Biochemist: The target is the hydroxyacylglutathione hydrolase GloC from Candidatus Acetothermia bacterium.

Its sequence is: MVFQVLETPGHTPGSVTFKSGGMLFTGDTLFAGSCGRTDFPGGDWRAMLASLKRLYELPGEFKVYPGHEWTTTLGDERRTNCFMRQALDEA

The starting nanobody is: QVQLVESGGGSVQAGGSLRLSCAASGKLSNFYLVGWFRQAPGKEREGVAALLVEYDLPYYADSVKGRFTVSLDNAKNTVYLQMNSLKPEDTALYYCAAIPKGSFPSSPRSSFQYWGQGTQVTVSA

Predicted starting complex, target first:
Amino acid sequence: MVFQVLETPGHTPGSVTFKSGGMLFTGDTLFAGSCGRTDFPGGDWRAMLASLKRLYELPGEFKVYPGHEWTTTLGDERRTNCFMRQALDEA
Amino acid sequence: QVQLVESGGGSVQAGGSLRLSCAASGKLSNFYLVGWFRQAPGKEREGVAALLVEYDLPYYADSVKGRFTVSLDNAKNTVYLQMNSLKPEDTALYYCAAIPKGSFPSSPRSSFQYWGQGTQVTVSA
């Protein structure tokens, strides 16, 4: 089994997303209907937007496992997540 | 201002069903997210299910997917959690919570501003 590590900074400079098959483990970057905070030391909103755009642009469909709460799919978040939409418009 | 009142909790045997209700004092269209959380003794509170109100889009924890269904009734300003195939592990105090529109979440836990008192669900083996 192979995990790819994607750099998805924003919540912290070192935040990453693990990708394996049809699964994404998004930590504190992407949540169902939300995204991680960037107002703590080391947080960076422009980096978060770039990271959300990077996740949006991944080819295919993924089950998303955030660091907290409930799971979602990348397809649902592409269609409905206001922060991912903002990332496309601004990043 | 906004009050959330849960009902429908009770005791059932494993394999049984319950439907929880969360009645809001205002219109559901005023909310961004409505969520169901649960807390068992000795455990941290965990998200069970949520509904992104504008899109009628449900989210679920993996442990309940396929067994629980969240839905809404705008005429009654009520959100439901239909719980089927209940297991002893589902025993917990269940809370309804909501994020108002215009308060976009930057952290799911800190953004849920309105909370109900909770309703107990007990599932016996």

Structural biologist: Every structure and binding outcome here is a computer prediction, not a measurement.

Biochemist: Numbering each chain sequentially, the first mutant has A50L and P105V. Nanobody A50 in CDR2 rests against target W70, and P105 in CDR3 grazes target F83. What happens?

Structural biologist: The calculation strongly disfavors it and finds no reliable pose. Leucine may crowd W70, but the two mutations cannot be separated.

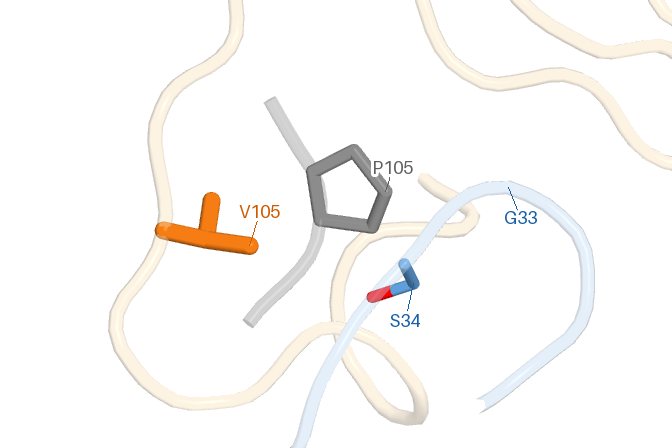
P105V overlaid on the earlier pose near target G33 and S34, with the old side chain gray, the new one orange and target residues blue. Each close-up shows one of several predicted models, with close polar atoms joined by dashes; only those that persist from model to model count as bonds in the text.

Biochemist: What about L52H with S107P? L52 lies against target T80, while S107 has no lasting contact.

Structural biologist: This mutant is favored and becomes the best design so far. H52 hydrogen-bonds to the T80 backbone, and P107 meets target W45. These gains may outweigh the hydrogen bonds lost by nanobody Y59 and D62, though neither mutation can take sole credit.

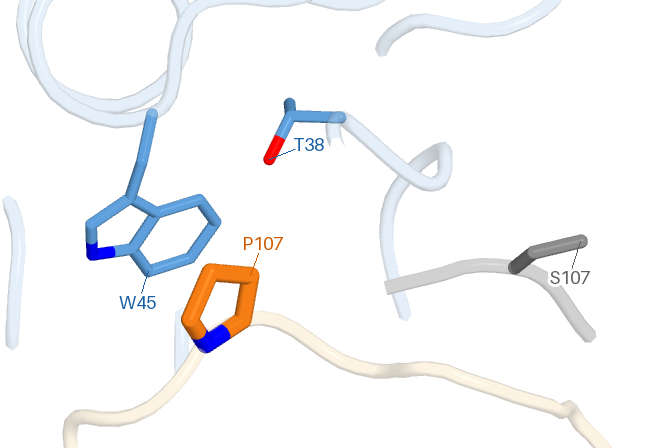
S107P near target T38 and W45, with the old binder overlaid on the new pose.

Biochemist: On that background come Y32N, P105K, P107F and P108Y. Y32 in CDR1 contacts target G33 and C82 and hydrogen-bonds to their backbones. P105 has no steady partner, P107 touches target W45, and P108 sits against target C35, W45 and F83.

Structural biologist: The set is disfavored. N32 keeps only the G33 bond, K105 finds no partner, F107 skims target T38, and Y108 lies against target R37. Losing the nonpolar contacts around W45 and C82 is a plausible cause.

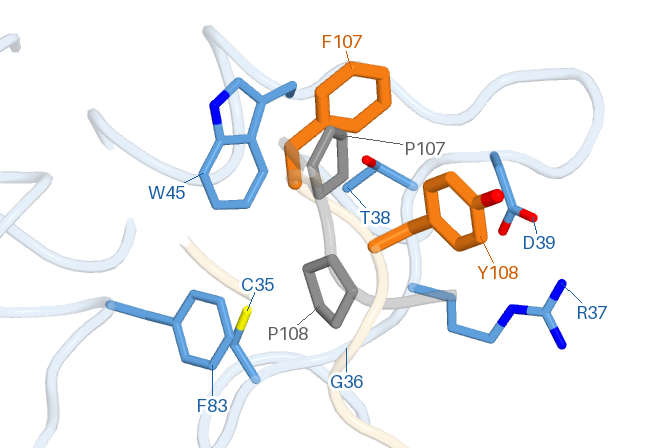
P108Y and P107F near target C35, R37, T38, W45 and F83.

Biochemist: Suppose Y32N and P108Y come with L57Y and Y59V instead? In CDR2, L57 touches target D76 and T80, and Y59 lies across target A32, W70 and T72.

Structural biologist: That is heavily disfavored, with no dependable placement of the nanobody. Disturbing contacts in all three CDRs probably removes too much support.

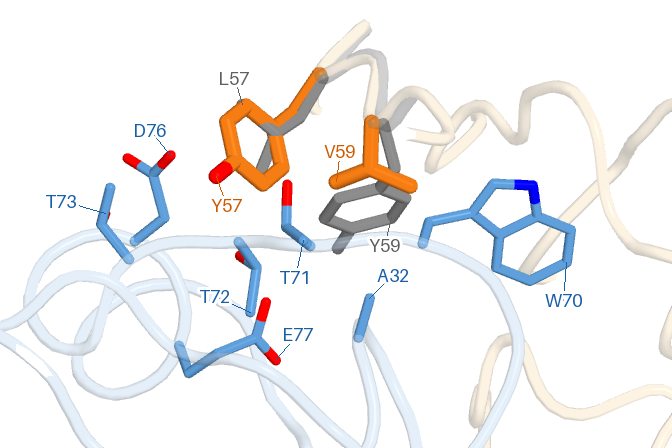
Y59V and L57Y overlaid on the earlier pose, near target A32, W70, T72 and D76.

Biochemist: How do A50G and P107K fare? The old residues touch target W70 and W45, respectively.

Structural biologist: The calculation is about indifferent, so neither is kept. Each new residue only brushes its tryptophan. Added contacts, nanobody L33 with target G33 and nanobody F37 with target E69, may compensate.

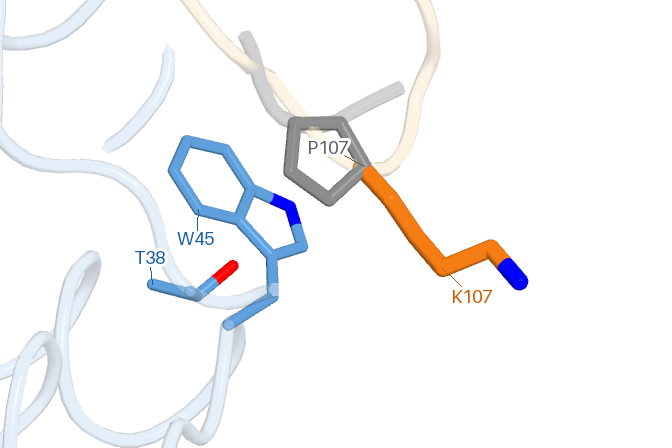
P107K beside target T38 and W45.

Biochemist: And Y59R alone, replacing the ring against target A32, W70 and T72?

Structural biologist: It is disfavored. Arginine still reaches A32 and W70 and forms a salt bridge with target E77, but the T72 contact goes, as does a hydrogen bond from the nanobody G47 backbone to target E69. This patch seems to suit a broad aromatic ring better than a flexible, charged chain.

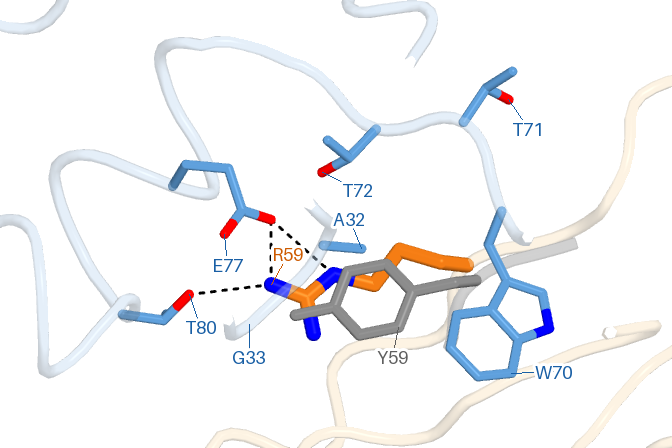
Y59R among target A32, W70, T72 and E77.

Biochemist: Next are Y55E and P107L. Y55 in CDR2 leans on target T80, and P107 on target W45.

Structural biologist: The calculation disfavors them by a wide margin. E55 keeps T80 and forms a salt bridge with target R79, but L107 merely grazes target R37, and nanobody P108 also loses W45. The charge pair apparently cannot make up for losing the tyrosine ring and the W45 contacts.

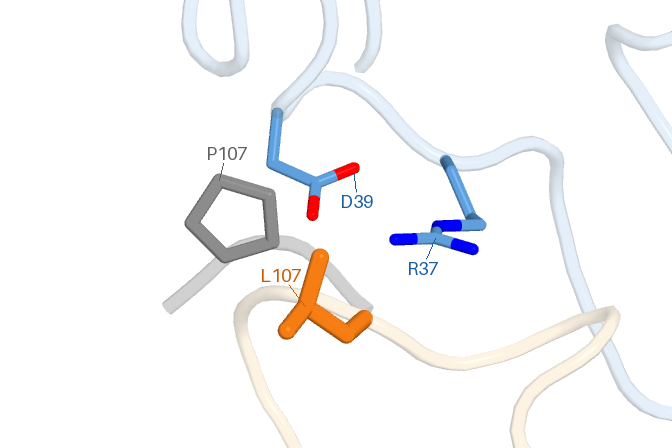
P107L near target R37 and D39, with the old binder overlaid on the new pose.

Biochemist: What of L33Y, Y55H, F104Y and R109K? L33 skims target A32 and G33, and Y55 touches target T80. In CDR3, F104 meets target F83, and R109 has a backbone hydrogen bond with target R37.

Structural biologist: This mutant is strongly disfavored and yields no trustworthy complex. Tyrosine could be too bulky at position 33, but there are no contacts to show which mutation matters.

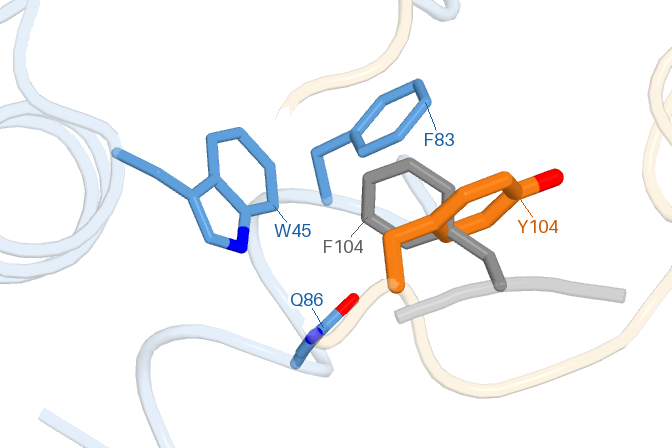
F104Y with target W45, F83 and Q86.

Biochemist: Does Y55N by itself matter, at that contact with target T80?

Structural biologist: Yes, it is disfavored. Asparagine still touches T80, and nanobody Y59 gains a hydrogen bond to target E77, so the contacts don't explain the result. Perhaps the larger ring covers this surface better.

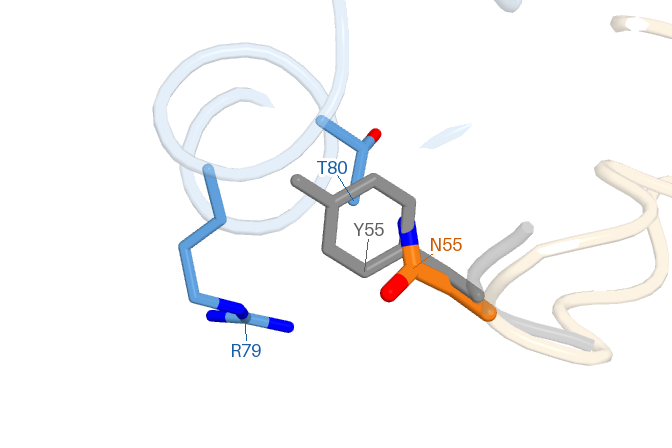
Y55N beside target R79 and T80.

Biochemist: Now take Y32G, H52L, P108R and R109S. Y32, H52 and R109 make hydrogen bonds, with target G33 and C82, T80, and R37 respectively. P108 nestles against target C35, W45 and F83.

Structural biologist: The calculation sharply disfavors the combination, and no convincing pose emerges. Removing hydrogen-bonding side chains while bringing a charge to a nonpolar patch could both contribute.

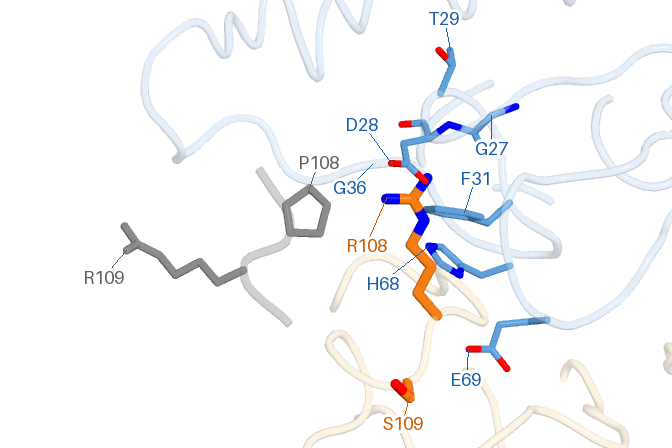
P108R and R109S overlaid on the earlier pose, near target F31, G36, H68 and E69.

Biochemist: What does P107I do alone, where proline meets target W45?

Structural biologist: It comes out disfavored. Isoleucine holds no steady contact, so hydrophobicity alone seems insufficient. Proline's compact ring or its restraint on the backbone may help position the loop.

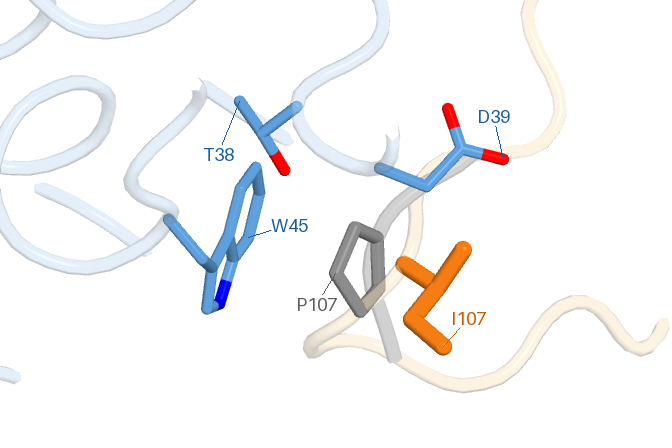
P107I near target T38, D39 and W45.

Biochemist: And Y32A, at the tyrosine that touches and hydrogen-bonds to target G33 and C82?

Structural biologist: The calculation disfavors it. Alanine has no lasting contact, nanobody K65 loses its bond to target T71, and P107 leaves target W45. The tyrosine probably steadies the wider interface as well as its own patch.

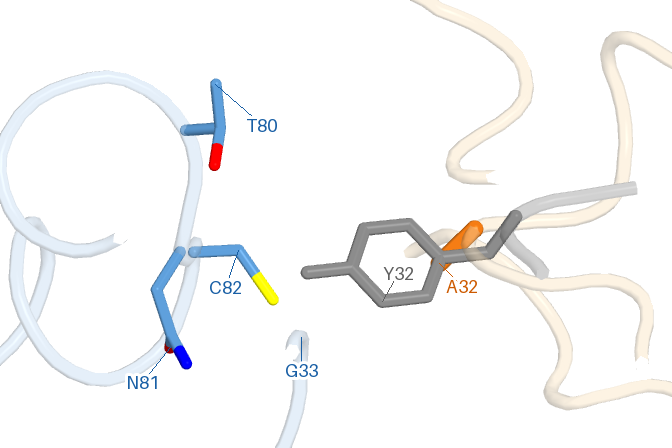
Y32A with target G33, T80, N81 and C82.

Biochemist: How about just P108A, where proline contacts target C35, W45 and F83?

Structural biologist: That is disfavored too. Alanine touches target D39 instead, which seems a poor exchange for the nonpolar cluster.

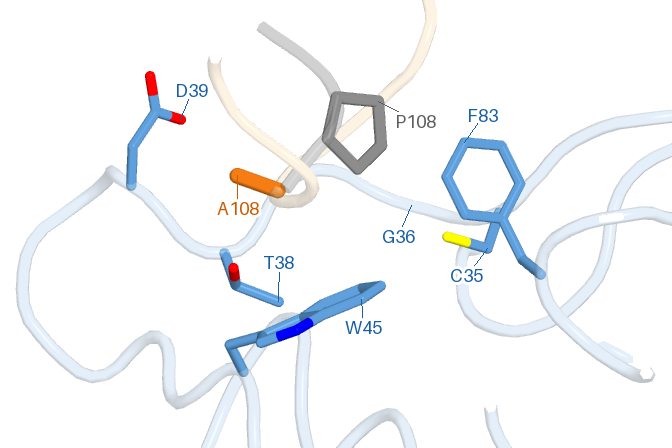
P108A near target C35, D39, W45 and F83.

Biochemist: Another mutant combines L33F, Y55N, L57Y and P108T. L33 brushes target A32 and G33, Y55 and L57 share target T80, L57 also reaches target D76, and P108 occupies that cluster.

Structural biologist: It is strongly disfavored, and its binding mode is unresolved. Y55N is already disfavored alone, but the share of the other mutations is unknown.

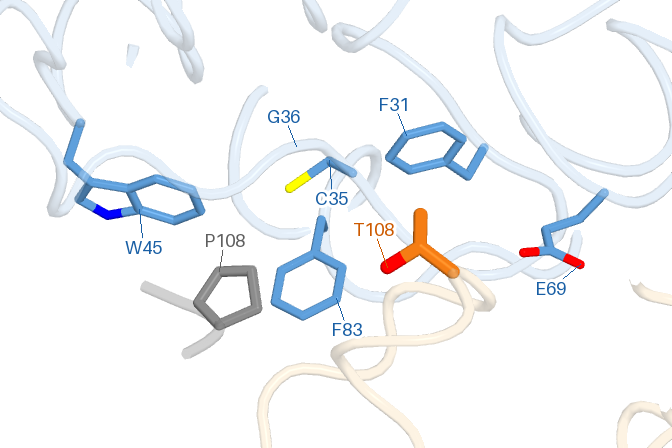
P108T overlaid on the earlier pose, near target C35, W45 and F83.

Biochemist: What happens with F31L, L33I, F104K and P108G? Nanobody F31 has no steady partner, L33 grazes target A32 and G33, F104 rests on target F83, and P108 on target C35, W45 and F83.

Structural biologist: The calculation favors this mutant, making it the best design so far. L31 remains unengaged, I33 settles against G33, K104 hydrogen-bonds to target Q86, and G108 forms a backbone-to-backbone hydrogen bond with C35. Nanobody P107 now covers C35 and F83, and P105 reaches target C82. Glycine may let the loop rearrange while keeping the cluster covered, although no mutant isolates its effect.

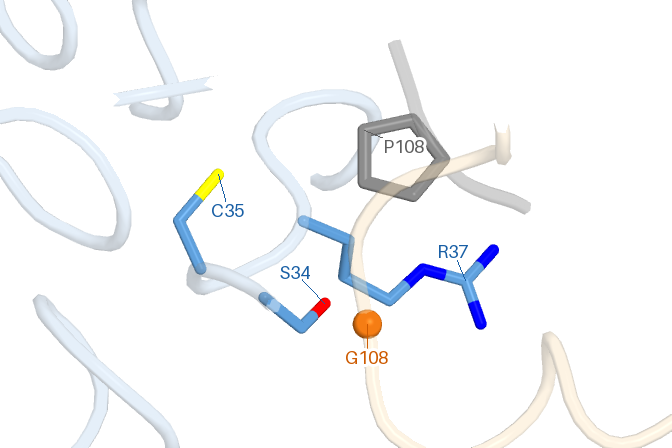
P108G near target S34, C35 and R37, with the old binder overlaid on the new pose.

Biochemist: From there, what about I33V and G35Y? I33 contacts target G33, and nanobody G35 lightly touches target W70.

Structural biologist: The pair is heavily disfavored, with no credible docking arrangement. There may be no room for tyrosine beside W70, though shortening I33 could also cost something.

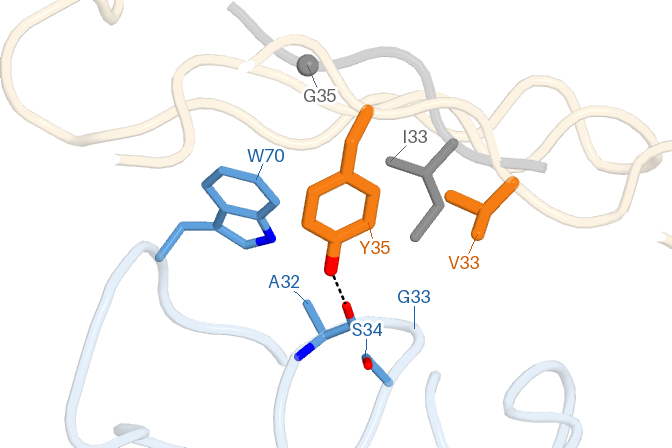
G35Y and I33V with target A32, G33, S34 and W70.

Biochemist: And L57D with G108S? L57 lies against target D76 and T80, and G108 bonds to the target C35 backbone.

Structural biologist: Again the calculation strongly disfavors the mutant and leaves its pose uncertain. Aspartate could be repelled by D76, and serine might resist a backbone shape that glycine allows.

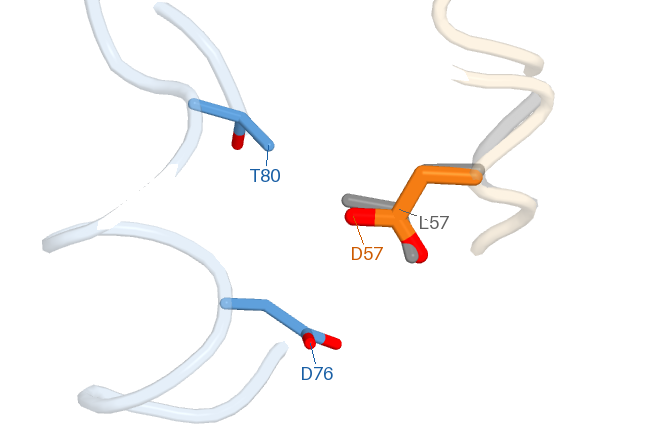
L57D overlaid on the earlier pose, beside target D76 and T80.

Biochemist: What does S110E do? That CDR3 serine only skims target R37.

Structural biologist: It is favored and joins the best design so far. Glutamate lies along R37 and forms a salt bridge with it. This single mutation earns the credit, probably through its longer reach and complementary charge.

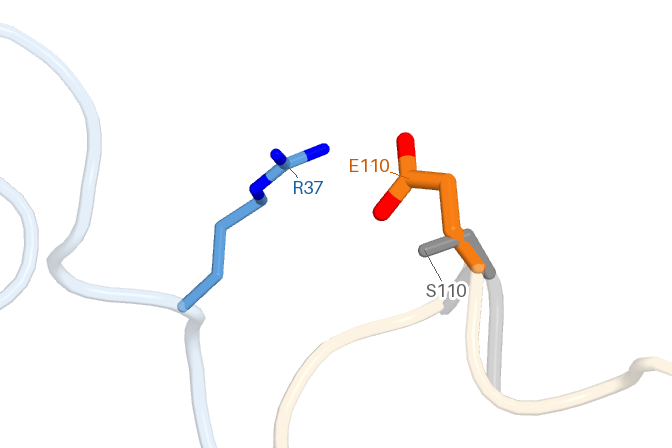
S110E beside target R37.

Biochemist: Then P107A and F112Y? P107 now touches target C35, W45 and F83, and F112 in CDR3 rests against target W70.

Structural biologist: They are disfavored by a large margin. A107 shifts to target F31 and H68, while nanobody P105 takes over C35 and W45. Y112 hardly reaches W70, nanobody F37 loses target E69 and W70, and nanobody Y60 loses its backbone pairing with target T71. The disruption seems to spread to the framework, and either mutation could start it.

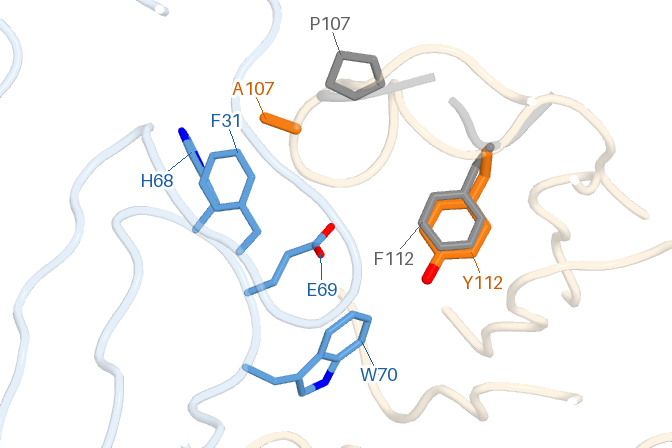
P107A and F112Y near target F31, H68, E69 and W70, with the old binder overlaid on the new pose.

Biochemist: Which design comes out best overall?

Structural biologist: The one carrying F31L, L33I, L52H, F104K, S107P, P108G and S110E. The calculation strongly favors it over the start and predicts its interface with confidence.

Its sequence is: QVQLVESGGGSVQAGGSLRLSCAASGKLSNLYIVGWFRQAPGKEREGVAALHVEYDLPYYADSVKGRFTVSLDNAKNTVYLQMNSLKPEDTALYYCAAIPKGSKPSPGRESFQYWGQGTQVTVSA

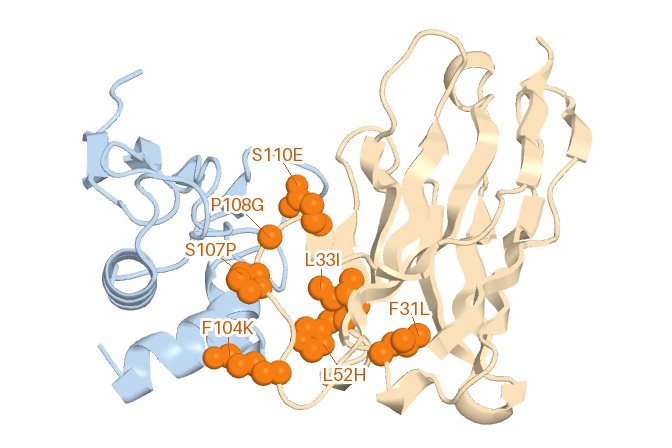
The final complex, with the target pale blue, the binder pale orange and side chains that differ from the start as orange spheres.

Biochemist: So what does this target want from a binder?

Structural biologist: The predictions favor surrounding target W70 with aromatic nanobody residues F37, Y59 and F112, with small residues at 35 and 50 and the Y60 backbone paired to target T71. Around target T80 they favor H52, Y55 and L57, and at target G33, Y32 and I33. Single mutations support the tyrosines at 32, 55 and 59.

In CDR3, they favor proline at 107 against target C35, W45 and F83, and glutamate at 110 opposite target R37. Nanobody G108 and K104 add hydrogen bonds, though their support comes from a combined mutant, and R109 ends up in a salt bridge with target E69.

The predictions argue against uncovering the W45 cluster or trading an interface tyrosine for a salt bridge. Less certainly, they also disfavor bulky residues at nanobody positions 33, 35 and 50, and an acid at 57 beside target D76.